Substitutions in a nanobody against a DUF7041 domain-containing protein

The target was a DUF7041 domain-containing protein from Araneoidea, possibly a single domain of it: MPNEWDSNQISHVVVKPPPFWKHNPVLWFGRLEAQFELAKILNDTTKFNYVLSAVESDILNSVSDLVLKPPENGKYDALKKRLIKVHSESEDSNIRILL

The starting nanobody, numbered sequentially along its chain, was: QLQLVESGGGLVQAGGSLRLSCTASGFTIQMGWFRQGPGKEREFVASIQMAGDSTYYADSVKGRFTISRDNAKNTLYLQMNSLKSEDTAVYYCATGKRFSFGYELPSNYKYWGKGTRVTVSS

Backbone model:
Amino acid sequence: MPNEWDSNQISHVVVKPPPFWKHNPVLWFGRLEAQFELAKILNDTTKFNYVLSAVESDILNSVSDLVLKPPENGKYDALKKRLIKVHSESEDSNIRILL
Amino acid sequence: QLQLVESGGGLVQAGGSLRLSCTASGFTIQMGWFRQGPGKEREFVASIQMAGDSTYYADSVKGRFTISRDNAKNTLYLQMNSLKSEDTAVYYCATGKRFSFGYELPSNYKYWGKGTRVTVSS
């Protein structure tokens, strides 16, 4: 939610995260968090919803417990950690295949 | 493919009630009800976000309709009370590939049921 002069400039440019990067989720979250800083997005629930908007439902199924019943606080960090854990292991497997 | 099947439509007198159901064949993050009346564009009725159970309603149905879901059954409900003749429409349940902040826009929903007809007689 824009609340400042810089937010007013950015509010004419909607934050639109790229589709989730299964093969490099750490970098993806880094880019998302840079967008949050630019747009002055601080609210936990708002950040959580941006992740849900960028990650397709079939991927979210692997973390459905967090989606169905998120903790009242820290829901963004919980989802971020879970998605990184699940897909960083897949990225390691892909690197081994290429070698 | 994700499949959505609506049920519960029928003929009801004005002032009456109906409960619509929509069963999804798999996990859904956000679901909505839309309707299309005779000669009209498809319009938003209600939506629910799975996370935190946030609900949203079109002004025309607010206070009369209630959206809810049963996650164990993958089923979405629309309780319709105090029905009016202008509520006559085919009602569709819908879901998208991912959550959308634009929950009122049909273009944000990828998967649609075939619809269930509600007729409100005066």

All structures and binding outcomes here were computed rather than measured.

The first step made F27Y/Q49L in the starting nanobody, the initial reference. F27 lay against target S57, L60, N61, S64 and V67, and Q49 hydrogen-bonded to target N49. The predicted effect on binding was strongly unfavorable, and no reliable pose emerged. Leucine cannot make that hydrogen bond, and the tyrosine hydroxyl may have fitted poorly against the target helix.

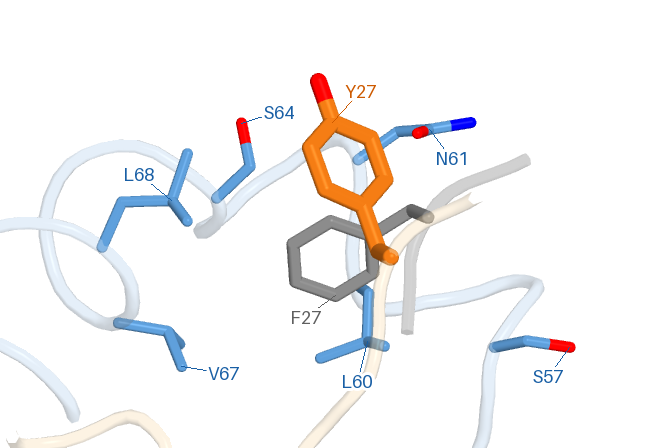
Binder F27Y beside target S57, L60, N61, S64, V67 and L68, with the old side chain gray, the new one orange and the target blue. Only one of the repeated predictions is pictured each time, with dashes for its possible hydrogen bonds; the text follows the consensus of the predictions, so the two can differ.

Next came A51M/F101I, where A51 touched target F48 and F101 rested on target N49 and Y50. With these installed, the nanobody was modelled as a far inferior binder, with no well-defined placement. Methionine may have crowded a small space, or isoleucine may have covered less surface than the ring.

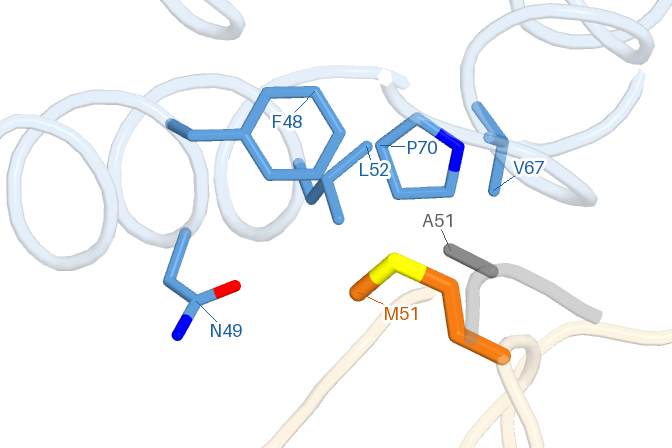
Binder A51M near target F48, N49, L52, V67 and P70.

F27M/A51V changed both the ring lying along target L60 and S64 and the methyl group against target F48. The predicted affinity trailed far behind that of the reference. The pose was uncertain, leaving a lost aromatic face and added branching as equally plausible causes.

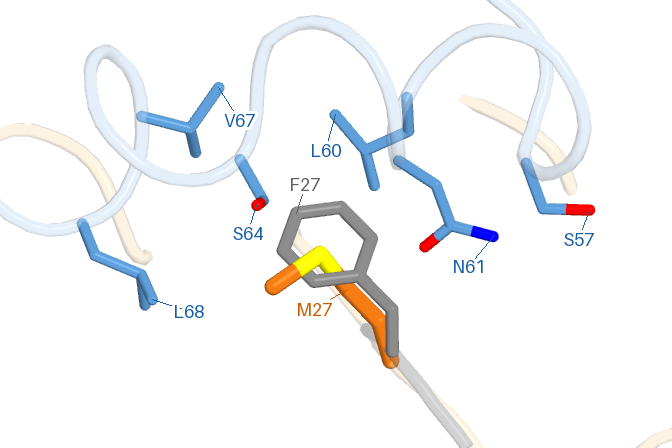
Binder F27M beside target S57, L60, N61, S64 and V67.

R98Y/F99H altered the binder's CDR3 loop. R98 formed a salt bridge with target E56, hydrogen-bonded to the S53 backbone and touched A54. F99 covered target N49, L52 and S53 and shared a main-chain hydrogen bond with L52. In this mutant, computed binding was greatly diminished, and no convincing complex formed. Losing the charge pair or making position 99 more polar could each have contributed.

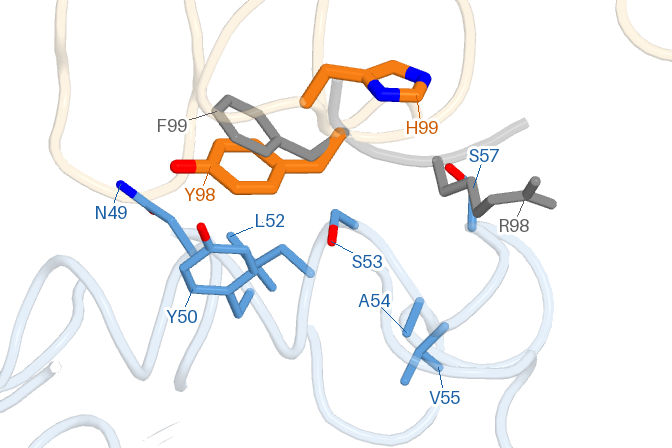
Binder R98Y/F99H, laid onto the reference pose, near target N49, Y50, L52, S53 and A54.

F27A/M50V/A51L replaced the ring on the target helix, the methionine touching target V67 and the alanine against target F48. Predicted engagement waned sharply, and the binder could not be placed reliably. The combination probably removed packing at 27 while adding awkward bulk at 51.

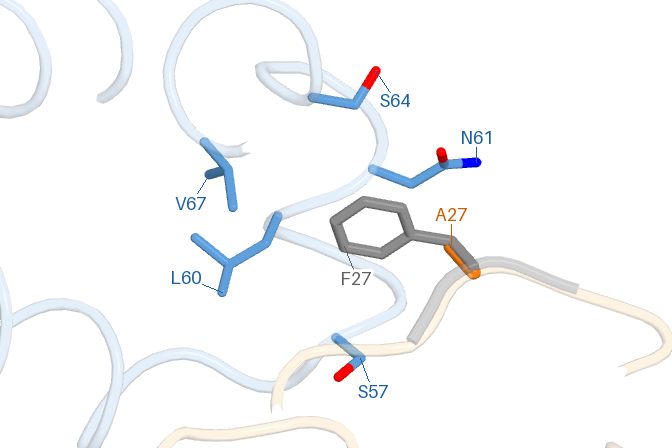
Binder F27A, laid onto the reference pose, beside target S57, L60, N61, S64 and V67.

F27Y/R98K changed the residues facing target L60 and E56, respectively. This binder was expected to stick far worse than the reference, and its pose was unresolved. Both aromaticity and charge had been retained, suggesting that finer details of shape or hydrogen bonding mattered at one or both sites.

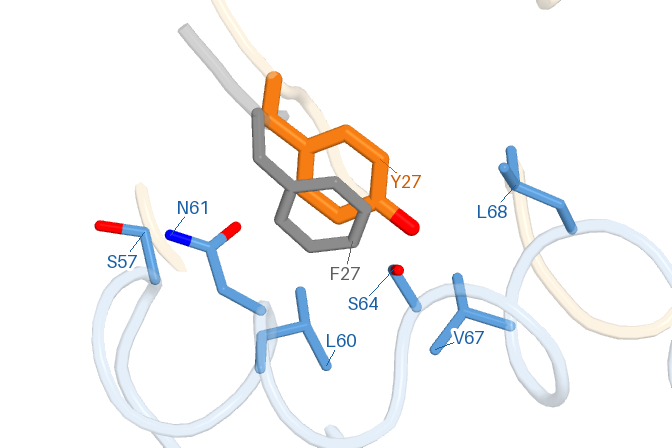
Binder F27Y with target S57, L60, N61, S64, V67 and L68.

The following step was M50V/K97N. M50 touched target V67, while K97 made backbone hydrogen bonds with target S57. The predicted effect was unfavorable, with no dependable pose to inspect. Asparagine could in principle keep those bonds, so the lost positive charge or the shorter reach of valine seemed likelier explanations.

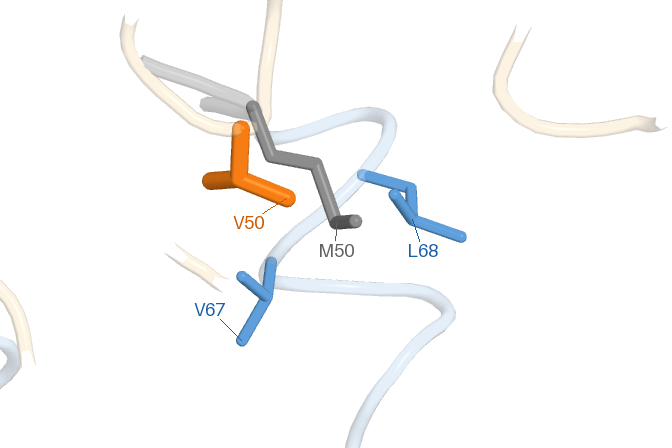
Binder M50V near target V67 and L68.

F27I/R98S/F99E replaced the side chains on target L60, E56 and L52, respectively. With all three installed, the model gave a much inferior binder and no settled arrangement. Two rings and a salt bridge were gone, and glutamate would probably have been costly to bury against target L52.

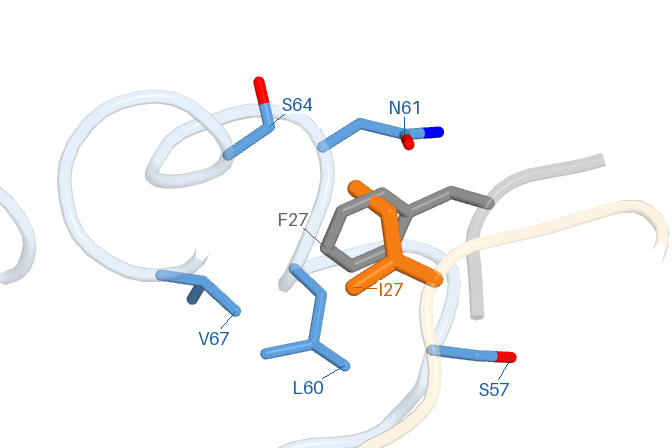
Binder F27I beside target S57, L60, N61, S64 and V67.

F27Y/R98L/F99S involved the same residues, whose contacts stretched from target N49 to V67. Its computed affinity fell far short of the reference, and its placement was doubtful. Leucine cannot pair with target E56 and serine offers little packing surface, though neither effect could be separated from the change at 27.

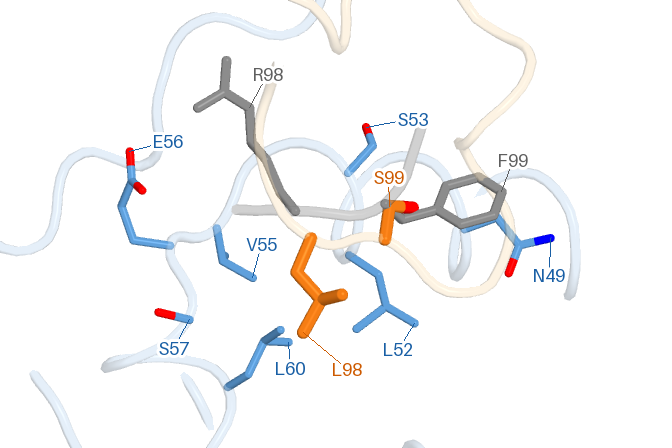
Binder R98L/F99S near target N49, L52, S53, V55 and E56.

F27T/R98G exchanged the ring against target L60 and the arginine paired with target E56. Predicted binding was greatly reduced in this mutant, which lacked a credible pose. Both substitutions removed much of a contacting side chain, and glycine may also have loosened the loop.

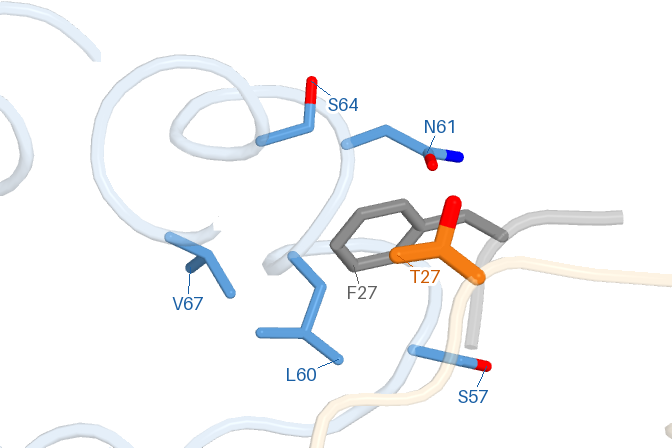
Binder F27T beside target S57, L60, N61, S64 and V67.

T28V/N108S changed two residues that made no consistent contact with the target. Modelled engagement intensified, and this variant became the reference. Neither new residue made steady contact either, and binder I29 lost its packing against target L52 and V67, so the contacts did not explain the gain. An indirect effect on loop conformation was possible, since position 28 sits between binder F27 and I29.

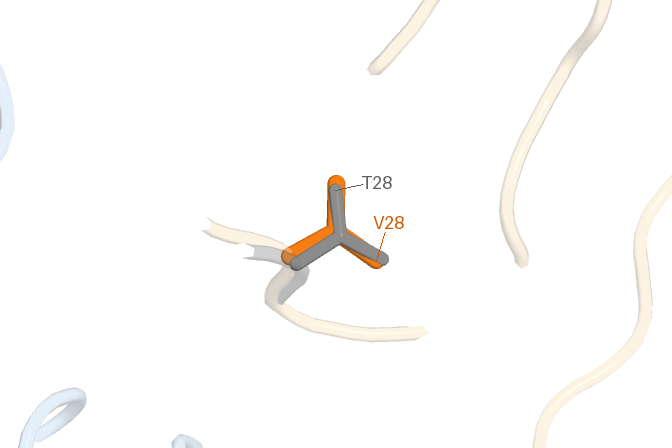
Binder T28V, with no target residue close enough to be drawn.

On that background came A51W/F99Q/F101M. A51 now touched target F48 and V67, F99 still covered target N49, L52 and S53, and F101 reached target W5, N49, Y50 and S53. The variant was predicted to hold the target far less well than the reference, and no clear pose emerged. Tryptophan was probably too large for its site, while flexible chains may have been poor replacements for the two rings.

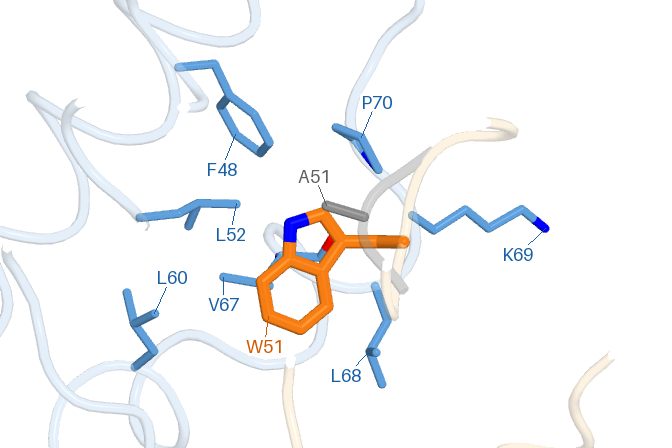
Binder A51W, laid onto the reference pose, among target F48, L52, L60, V67, L68 and P70.

In M31V/F99Y/E104Y, only F99 had been in steady contact, with target N49, L52 and S53. The predicted effect was favorable, and all three substitutions were carried forward. Y99 kept the same packing and the main-chain bond to target L52, while V31 and Y104 made no persistent contact. Binder I29 also regained target L52. Keeping a six-membered ring probably preserved the fit at 99, but the gain could not be assigned to any one substitution.

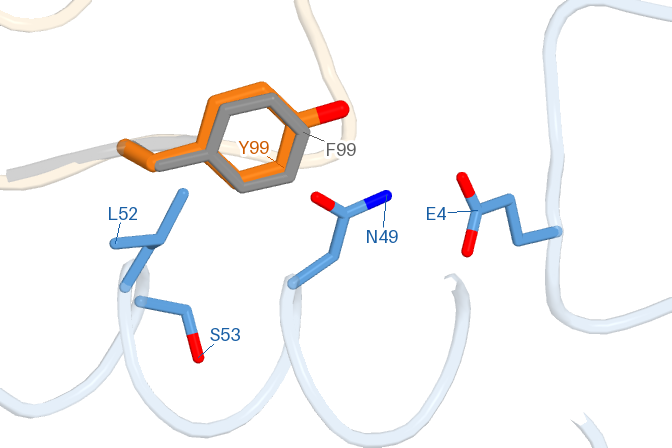
Binder F99Y near target E4, N49, L52 and S53.

M50G/Y99T replaced that tyrosine over target L52, along with a methionine that by now only grazed target L68. With these installed, the nanobody was predicted to be a far poorer binder, without a trustworthy pose. Loss of the ring seemed the likelier cause, in line with the other small or polar replacements at 99, although glycine could have unsettled the CDR2 loop.

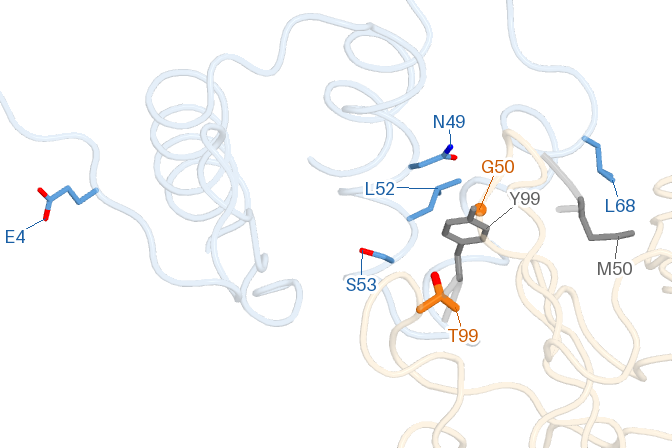
Binder M50G/Y99T with target E4, N49, L52, S53 and L68.

G52T/G102D replaced two glycines. G52 only brushed target V67, L68 and P70, and G102 had no stable contact. The computed affinity exceeded that of the reference, and both substitutions were kept. T52 now packed against target F48, whereas D102 found no steady partner. The new packing offered a plausible explanation, though replacing either glycine might also have stiffened its loop.

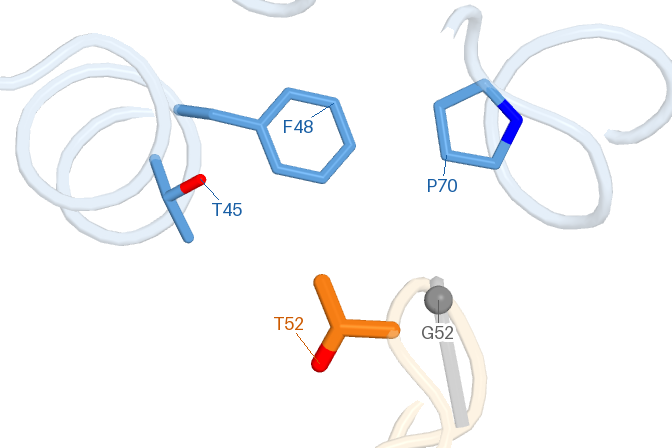
Binder G52T near target T45, F48 and P70.

I29L/K97E followed. I29 lay against target L52 and L60, and K97 now formed a salt bridge with target E56 besides its backbone bonds to S57. Predicted engagement waned. E97 kept the backbone bonds but lost the salt bridge, L29 touched only target L52, and binder R98 lost contact with target A54. Repulsion from E56 and poorer hydrophobic packing were both likely contributors.

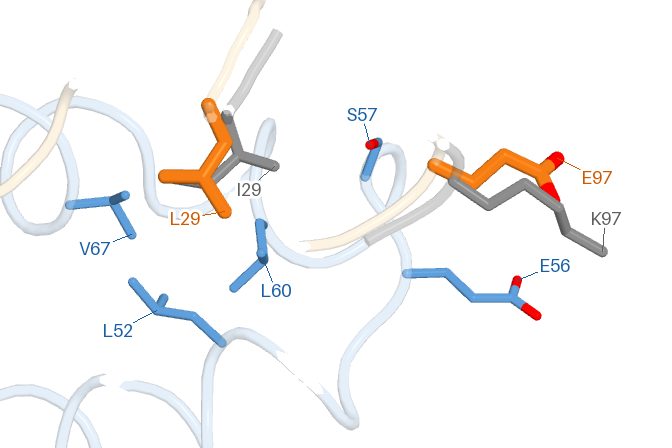
Binder I29L/K97E with target L52, E56, S57, L60 and V67.

F27G/R98K changed the ring lying on target S57, L60, N61, S64 and L68, and the arginine that ran along target S53 to E56 and paired with the latter. This binder was expected to stick much worse than the reference and could not be positioned with confidence. Glycine presumably left the helix face uncovered, and lysine may not have reproduced the broad contacts of arginine.

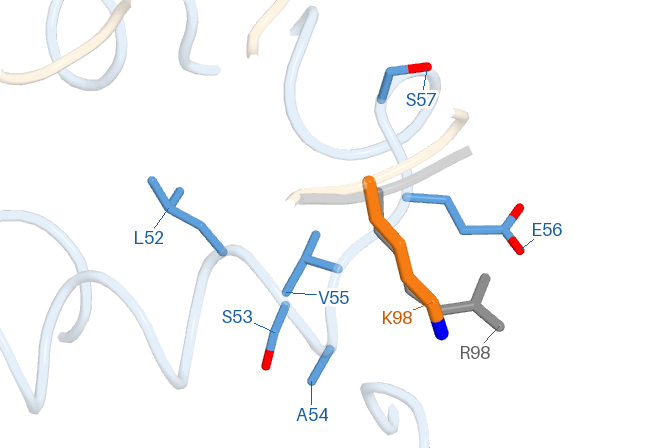
Binder R98K near target L52, S53, A54, V55, E56 and S57.

The best design overall carried T28V/M31V/G52T/F99Y/G102D/E104Y/N108S and was predicted to bind far better than the start, with a confidently modelled interface: QLQLVESGGGLVQAGGSLRLSCTASGFVIQVGWFRQGPGKEREFVASIQMATDSTYYADSVKGRFTISRDNAKNTLYLQMNSLKSEDTAVYYCATGKRYSFDYYLPSSYKYWGKGTRVTVSS

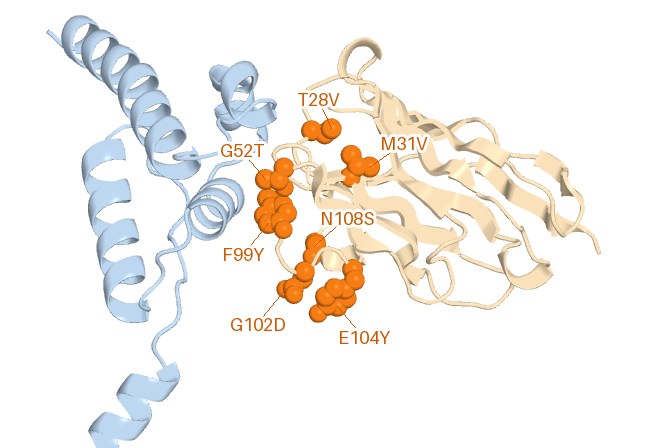
The final complex, with the target pale blue, the binder pale orange and the side chains that differ from the start as orange spheres.

The predictions favored a binder that laid aromatic rings on the target's helices: phenylalanine at 27 against target L60 and S64, phenylalanine or tyrosine at 99 over target L52 and S53, and phenylalanine at 101 on target N49 and Y50. Binder I29 added aliphatic packing on target L52 and L60. Target E56 was best met with positive charge from K97 and R98, while the binder backbone at 97 and 99 hydrogen-bonded to target S57 and L52. Nearby, the favored arrangement had binder Q49 bonded to target N49, with a small A51 and a threonine at 52 against target F48.

The predictions disfavored variants that replaced F27 or R98, even conservatively, enlarged A51, removed the six-membered ring at 99 or 101, or gave up the positive charge at 97. Because substitutions always came in groups, each of these preferences remained an inference. The predicted gains came from keeping this core chemistry and varying the residues around it.